# Antibody mutations against tail assembly protein Gp24

The target was tail assembly protein Gp24, with the sequence: MTNVFTIDAFREEVKKKYEPVTIGISEDVTVELKPLLKLGQKAREAVVEAVKEVEDIPDIDEDDEEAEELVDEYSLRICEIVAKVFRLIATKPKKLIAALDEEEDPRIRAELYATVLRTWMVETQLGEAAPSPS

The starting antibody Fv, with its heavy chain (HC) and light chain (LC) each numbered sequentially, was: VH: EVQLLQSGAELVRPGALVKLSCKASGFTSEIYSVHWVKQRPEQGLEWFGWILPEYNITIYDPKFQGKASITADTSSNTAYLQLSSLTSEDTAVYYCAGLSIDDPAKIYWGQGTSVTVSS VL: DVLMTQTPLSLPVSLGDQASISCRSSQSTLLSYFILNVEWYLQKPGQSPKLLIYKNDQPASGVPDRFSGSGSGTDFTLKISRVEAEDLGVYYCFQRRLISHTFGGGTKLEIK

The two are predicted to dock like this:
């Protein structure tokens, strides 16, 4: 072995799976999201079902006359479904949801909900790949 | 150094059930998920589900819900695929793929198991 | 119901040619909050698939620099700057979403 490993480094690596994901919702206020390992099996299954629900939202034909209205409708539906996940994983779900709901534009609100969910999934190792920020 | 070894070819009759295995060796703790992929003769690859054994989470493509059952035995580092109510549509090569949590470029493919459904 | 439409289905080439393979997700950019990444695979006859590109444009270890990936959103491209005999086979794009994933239909790269 050419590299030296320490028990403290191994301990920190193992502990990362049990750490909450912290979301800042205002200057001095944060909300913690439970890691996947700290959810019971029933909650894990409910999260997976909600994520499937989001993935199953119908596609929108950009040439449809109703495309803009459908984007708004489906954006609000995404918020509704993802809020079910936040009620399962957040320590203060009402605070998180209220902060996200301050955004009045449904599309931006849905993007915020999706960003929080995606961040949690990556950090808790449910999702297998995250988009690179760029 | 991580290797996935799949069970041998199966010749089975319609209506039967088959259970395929995918055993990891080497640094098996690197693998956190196992995916299953179907390839019918002279056709493309089709993903149909995966398992996260540590979290006891299994996800299926809806087309395979009820057809496929994905399980794992962490004590033996083995994932399993069970196919039920077999028809000629299930004749295919079935691959497992193990994914590393630490490196998205590290994907370990098994060699494939051929399943032939014949009367 | 996300489809990955891969074009062309067959790409006959001479050795040394440039090759370009396209992959398009059916998912609308209007609701694509959760599209994560595209991977590209090569499957040679009788072999398991082999990863070429991950995260849209990152070459996997040992992949020659004549392979390049590009694209984002719903449109993705694999380019081979100068085809060699070892590059022949079937190429697949693979889209990862949150928990469900989809292969493209494949592109057979073959000699004219």
């Amino acid at each position: 072995m050419t590299n030296v490993f320490t028990i403290d480094a191994f301990r920190e690596e193992v502990k990362k799976k049990y750490e909450p994901v912290t979301i800042g919702i205002s200057e001095d206020v944060t909300v913690e999201l439970k890691p996947l390992l700290k959810l019971g099996q029933k909650a894990r299954e409910a999260v997976v079902e909600a994520v499937k629900e989001v993935e199953d939202i119908p596609d929108i034909d950009e040439d449809d006359e109703e495309a803009e209205e459908l984007v708004d409708e489906y954006s609000l539906r995404i918020c509704e479904i993802v809020a079910k996940v936040f009620r399962l994983i957040a320590t203060k779900p009402k605070k998180l949801i209220a902060a996200l709901d301050e955004e009045e534009d449904p599309r931006i609100r849905a993007e915020l909900y999706a960003t929080v969910l995606r961040t949690w999934m990556v950090e808790t190792q449910l999702g297998e790949a995250a988009p690179s920020p760029s | 150094e991580v290797q996935l070894l799949q069970s041998g070819a199966e010749l089975v009759r319609p209506g039967a059930l088959v259970k395929l295995s995918c055993k990891a060796s080497g640094f098996t703790s690197e693998i956190y998920s196992v995916h299953w992929v179907k390839q019918r003769p002279e056709q493309g690859l089709e993903w149909f589900g995966w398992i996260l054994p540590e979290y006891n989470i299994t996800i299926y493509d809806p087309k395979f819900q009820g057809k496929a059952s994905i399980t794992a035995d962490t004590s033996s580092n083995t994932a399993y695929l069970q196919l039920s109510s077999l028809t000629s549509e299930d004749t295919a090569v079935y691959y497992c793929a193990g994914l590393s949590i630490d490196d998205p470029a590290k994907i370990y493919w098994g060699q494939g198991t051929s399943v032939t459904v014949s009367s | 119901d996300v489809l990955m439409t891969q074009t062309p289905l067959s790409l006959p080439v001479s050795l040394g040619d440039q090759a370009s393979i396209s992959c398009r997700s059916s998912q609308s950019t209007l609701l694509s909050y959760f599209i994560l990444n595209v991977e590209w695979y090569l499957q040679k006859p009788g072999q398991s698939p082999k990863l070429l590109i991950y995260k849209n444009d990152q070459p996997a270890s040992g992949v020659p620099d004549r392979f390049s990936g590009s694209g984002s959103g719903t449109d993705f491209t694999l380019k081979i700057s100068r085809v060699e005999a070892e590059d022949l086979g079937v190429y697949y794009c693979f889209q990862r979403r949150l928990i469900s994933h989809t292969f493209g239909g494949g592109t057979k790269l073959e000699i004219k």

None of these antibodies was made or assayed; all structures and binding effects are computed predictions.

## Round 1: HC N56K and I59A

In the starting design, which served as the first template, HC N56 lay against Gp24 Q41 and hydrogen-bonded to it through the backbone. HC I59 grazed target V48 and K52.

The calculation had no real preference between mutant and template, so the template stayed. Lysine kept the backbone bond, and alanine still brushed V48, suggesting that neither original side chain contributed much.

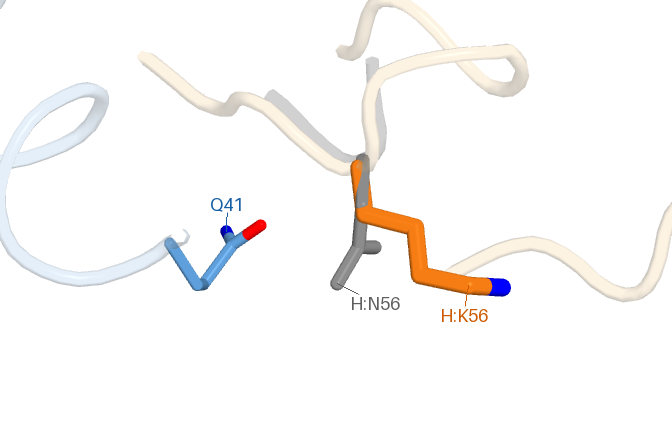
HC N56K beside Gp24 Q41, with the old side chain in gray, the new one in orange and the target in blue. Only one of the repeated predictions is pictured each time, with dashes for its possible hydrogen bonds; the discussion ignores those that don't recur across predictions.

## Round 2: HC S33P and E54K

HC S33, in CDR-H1, hydrogen-bonded to target E128, while HC E54, in CDR-H2, formed a salt bridge with target K17.

By the model, the mutant was about as likely to bind as the template, and it was set aside. Proline rested against E128 and A129, and lysine met target L37 while bringing a like charge near K17. The antibody shifted, and LC R96 lost its salt bridge to E128. These polar links were apparently dispensable, or offset by the new packing.

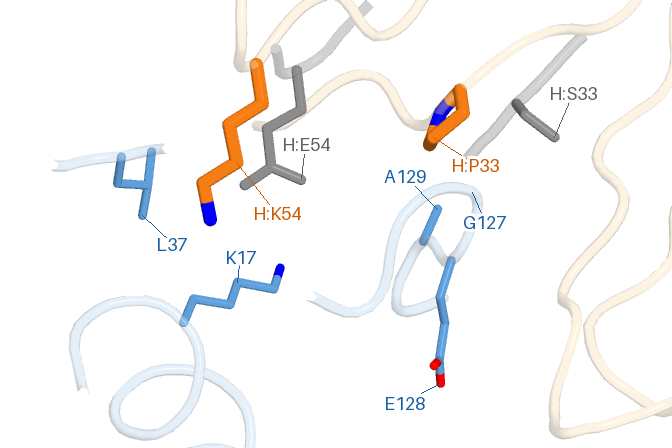
HC S33P and E54K with target K17, L37, E128 and A129.

## Round 3: HC E54Q and LC H101R

This round removed the charge that paired HC E54 with target K17 and replaced LC H101, which only skirted target E128.

Predicted binding was essentially unchanged, and the template stood. Glutamine lay loosely near target K17, L37 and Q125, and arginine just reached G127. As in round 2, the K17 salt bridge seemed to matter little.

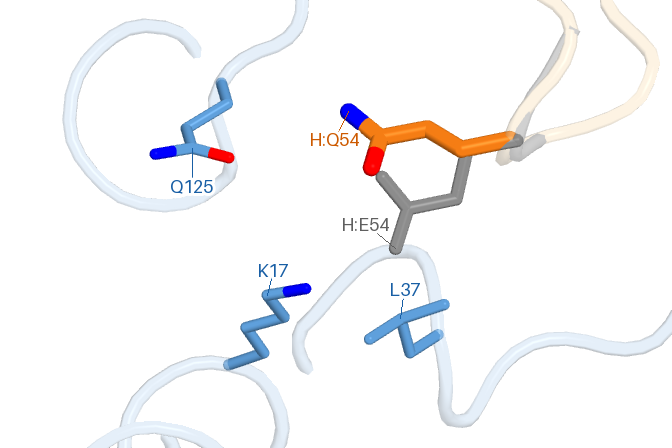
HC E54Q near target K17, L37 and Q125.

## Round 4: HC S33T and LC F34L

HC S33 supplied a hydrogen bond to target E128. LC F34, in CDR-L1, sat against the helical residues V54, A114 and L117 of Gp24.

The calculation favored this pair, and it became the template. Threonine touched E128 without the hydrogen bond, and leucine kept only a light contact with V54. Nearby, HC Y32 settled against target Q125 and bonded to its backbone. Since both mutated residues gave up interactions, their contacts did not explain the gain, and neither could be credited alone.

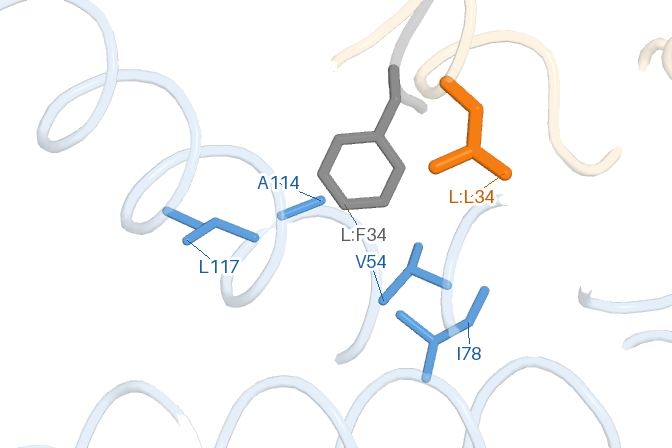
LC F34L with target V54, I78, A114 and L117.

## Round 5: HC I57T, L99Y and D102G

HC I57 rested on target L36. In CDR-H3, HC L99 lay against target E128, and HC D102 brushed A130.

The triple mutant was expected to be a weaker binder and was dropped. Threonine only grazed target V48, tyrosine found no stable partner, and glycine scarcely reached S132. The bond from HC Y32 to Q125 also disappeared. Lost packing at HC 57 and 99 was a plausible cause, though glycine may also have loosened the loop.

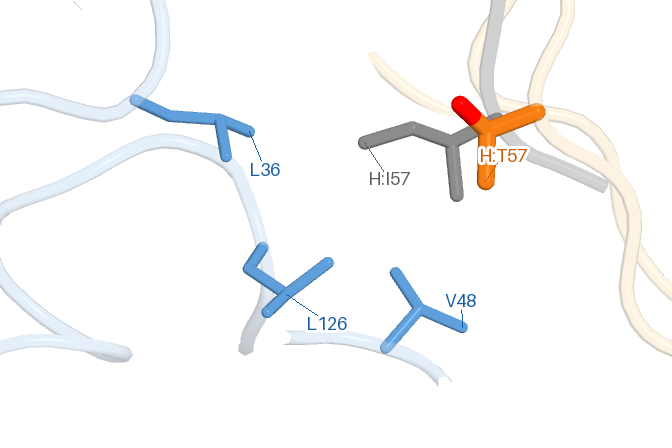
HC I57T with target L36, V48 and L126.

## Round 6: LC Y33W and I99S

LC Y33 covered target A110, E111 and A114. LC I99, in CDR-L3, leaned on target V51 and K52 and made a backbone hydrogen bond to E55.

The model judged the mutant less likely to bind, leaving the template in place. Tryptophan lay over target V54, A114 and R118, while LC S28 and T29 lost hydrogen bonds to target E62. Serine added a bond to E55 but left V51. The larger ring may have displaced CDR-L1, and a small polar residue probably covered the valine poorly.

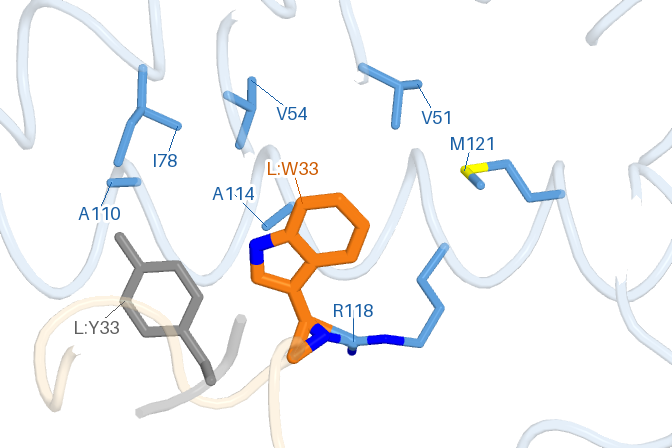
LC Y33W with target V54, A110, A114 and R118.

## Round 7: LC R96P and S100H

Both mutations fell in CDR-L3, where LC R96 formed a salt bridge with target E128 and LC S100 held target E55 through backbone and side-chain hydrogen bonds.

The pair was strongly disfavored by the calculation and was discarded. Proline made no lasting contact; histidine kept the E55 bonds and pressed against target K52. The antibody moved on the target, losing bonds to Q125 and E62. Because the salt bridge had vanished without penalty in round 2, loop distortion by proline or crowding by histidine seemed the likelier cause.

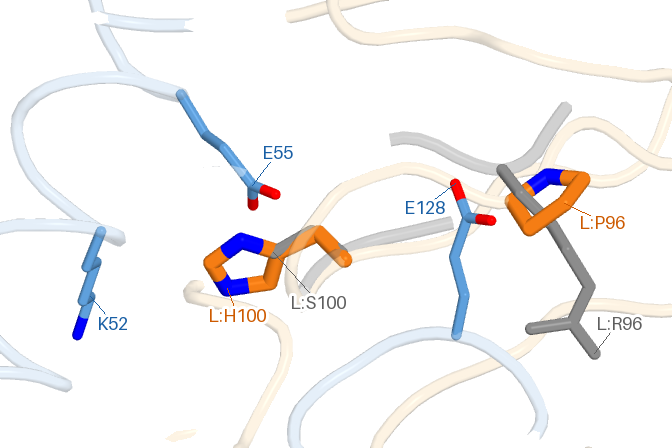
LC R96P and S100H with target K52, E55 and E128.

## Round 8: HC H35Y, LC K55V and S100K

HC H35 touched and hydrogen-bonded to target E128. LC K55 skimmed target A130, P131 and S132, and LC S100 bonded to target E55.

A much weaker binder was predicted, and the template was retained. Tyrosine hardly reached E128, valine lost touch with the target, and HC Y32 left Q125. LC K100 kept the backbone bond to E55 and gained a salt bridge to target D56, which evidently did not compensate. Larger side chains at HC 35 or LC 100 may have fitted poorly.

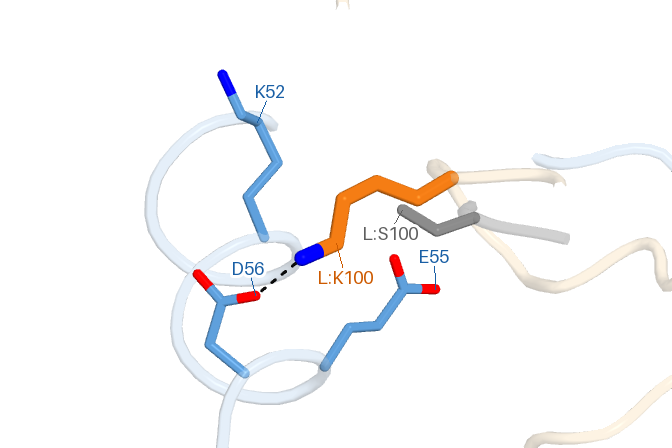
LC S100K with target K52, E55 and D56.

## Round 9: HC W50K, LC L30E and I99N

Three hydrophobic residues became charged or polar. HC W50 had lightly touched target L126 and E128, LC L30 had rested on V71, and LC I99 had lain against V51 and K52, with its backbone bonded to E55.

By the model, this variant was far less likely to bind, and it went no further. It could not be placed reliably on Gp24, so no new contacts could be assigned. The cost of burying polar groups against nonpolar surface was a reasonable, if unconfirmed, explanation.

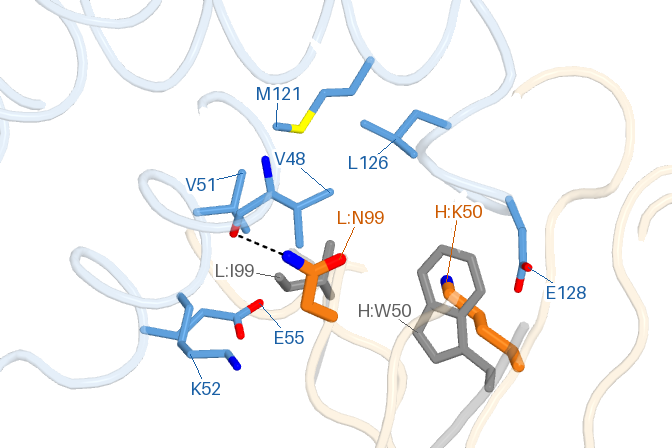
HC W50K and LC I99N with target V51, K52, E55, L126 and E128.

## Round 10: LC Y33L and I99L

Leucine replaced both LC Y33, which covered target A110, E111 and A114, and LC I99, which met V51, K52 and E55.

The calculation rated the pair level with the template, which was kept. LC L33 stayed on E111 and A114 and made a backbone bond to target R118. LC L99 reached target V48, V51, M121 and L126 while still bonding to E55. Position 33 apparently needed no aromatic ring, and the broader packing at 99 may have been offset by lost CDR-L1 contacts with target I60 and E62.

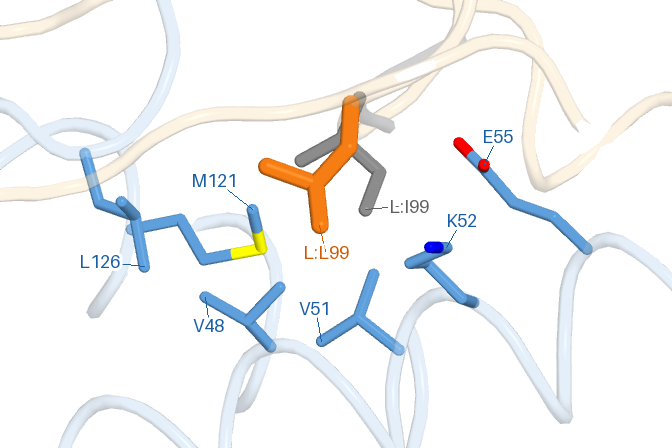
LC I99L with target V48, V51, M121 and L126.

## Round 11: LC S28R, T29K and K55N

LC S28 touched target I60 and hydrogen-bonded to E62, which LC T29 held through both backbone and side chain. LC K55 lay loosely by target A130, P131 and S132.

Expected binding strength hardly moved, and neither did the template. Arginine kept the I60 contact, the new lysine only grazed E62, and asparagine had no steady partner. Neither positive residue formed a salt bridge, although general attraction to this acidic loop may have balanced the lost hydrogen bonds.

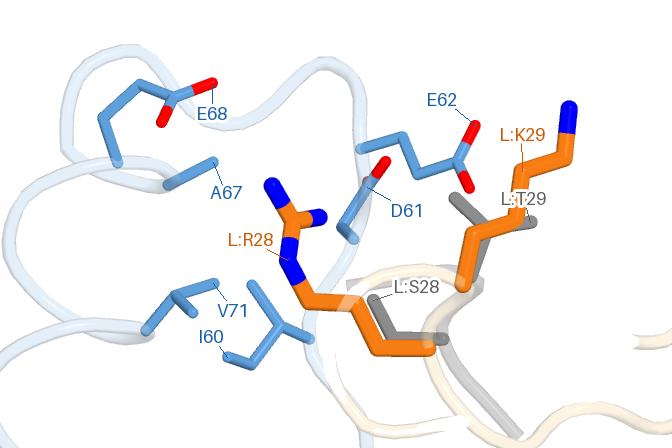
LC S28R and T29K near target I60, D61, E62 and E68.

## Round 12: LC T29K, Y33L and I99L

Three earlier mutations were combined. In the template, LC T29 bonded to target E62, LC Y33 covered A110, E111 and A114, and LC I99 met V51, K52 and E55.

This combination was expected to be a stronger binder and became the new template. LC K29 kept the backbone bond to E62. LC L33 preserved the helix contacts and bonded to R118 through its backbone, while LC L99 added target M121. Further backbone bonds joined LC S28 to target D59 and HC I101 to Q125, though the K17 salt bridge was lost.

Only T29K separated this design from round 10, so it helped alongside the two leucines, perhaps by letting CDR-L1 settle differently. Its value without them remained unknown.

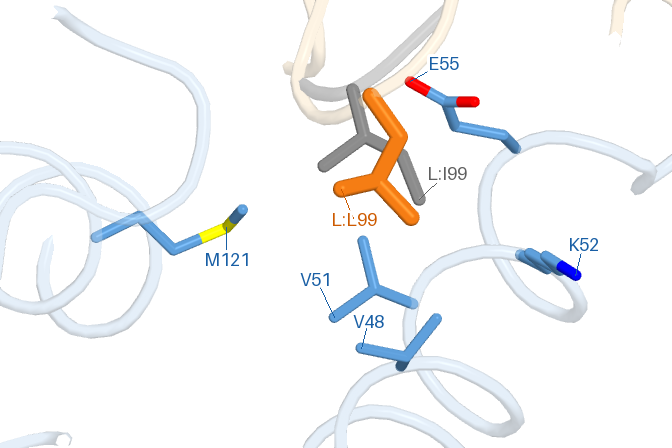
LC I99L with target V51, K52, E55 and M121.

## Round 13: LC L30I, L36S and K55Y

LC L30 spanned target V71, Y74, S75 and I78. LC L36 lay against target R118, and LC K55 brushed E128 and S132.

The calculation disfavored the changes, and they were not kept. Isoleucine reached only V71 and Y74, serine lost R118, and the recently gained backbone bonds to D59 and Q125 disappeared. Tyrosine found target P131 and S132, but this probably could not repay the packing lost by CDR-L1.

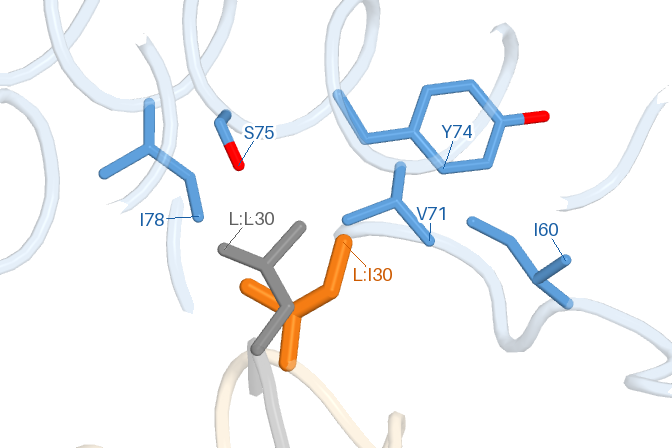
LC L30I with target V71, Y74, S75 and I78.

## Round 14: HC Y55A, I101L and LC R96L

HC Y55 lay across target L36, L37 and R44. HC I101 made a backbone bond to target Q125, and LC R96 now bonded to the backbone of G127.

The mutant was neither more nor less likely to bind, by the model, so the template remained. Alanine still touched L36 and R44, HC L101 met target K17, and LC L96 rested on E128. HC E54 regained its salt bridge to K17. None of the three original side chains appeared essential, although the new contacts may have masked losses.

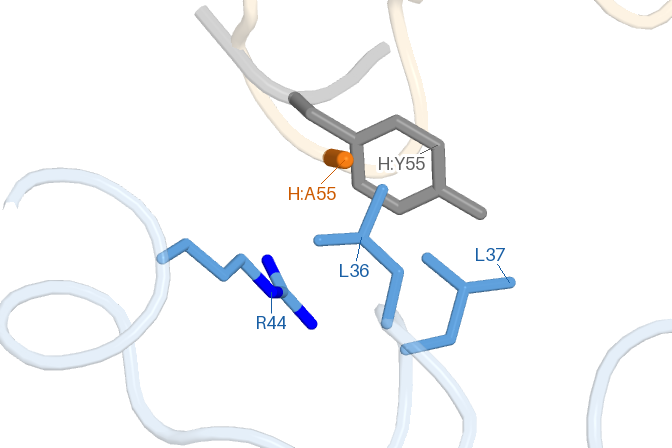
HC Y55A with target L36, L37 and R44.

## What Gp24 wants from a binder

The best design came from round 12 and was predicted to bind better than the start, with a confidently modelled interface. It carried HC S33T and LC T29K, Y33L, F34L and I99L: VH: EVQLLQSGAELVRPGALVKLSCKASGFTSEIYTVHWVKQRPEQGLEWFGWILPEYNITIYDPKFQGKASITADTSSNTAYLQLSSLTSEDTAVYYCAGLSIDDPAKIYWGQGTSVTVSS VL: DVLMTQTPLSLPVSLGDQASISCRSSQSKLLSLLILNVEWYLQKPGQSPKLLIYKNDQPASGVPDRFSGSGSGTDFTLKISRVEAEDLGVYYCFQRRLLSHTFGGGTKLEIK

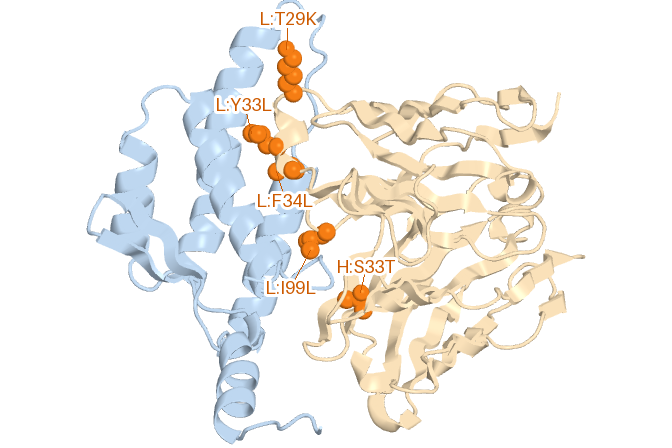
The final complex, with Gp24 in pale blue, the antibody in pale orange and the mutated side chains as orange spheres.

The predictions favored medium-sized aliphatic side chains where the light chain met the target helices. Leucine suited LC 30 against V71, Y74, S75 and I78; LC 33 against A110, E111 and A114; LC 34 against V54; and LC 36 against R118. In CDR-L3, LC L98 and L99 covered V51 and M121.

Hydrogen bonds, many involving backbone, framed this packing. LC 98 to 100 held target E55, with a small serine preferred at 100, and LC S28 and K29 held D59 and E62. HC Y32 and I101 bonded to Q125, while the nonpolar HC W50 and I57 met G127 and V48. Salt bridges to K17 and E128 appeared optional.

The calculations argued against polar replacements for the hydrophobic contacts, bulkier residues at LC 33, LC 100 or HC 35, and proline at LC 96. Each of these was tried only alongside other mutations, so the individual penalties remain inferences.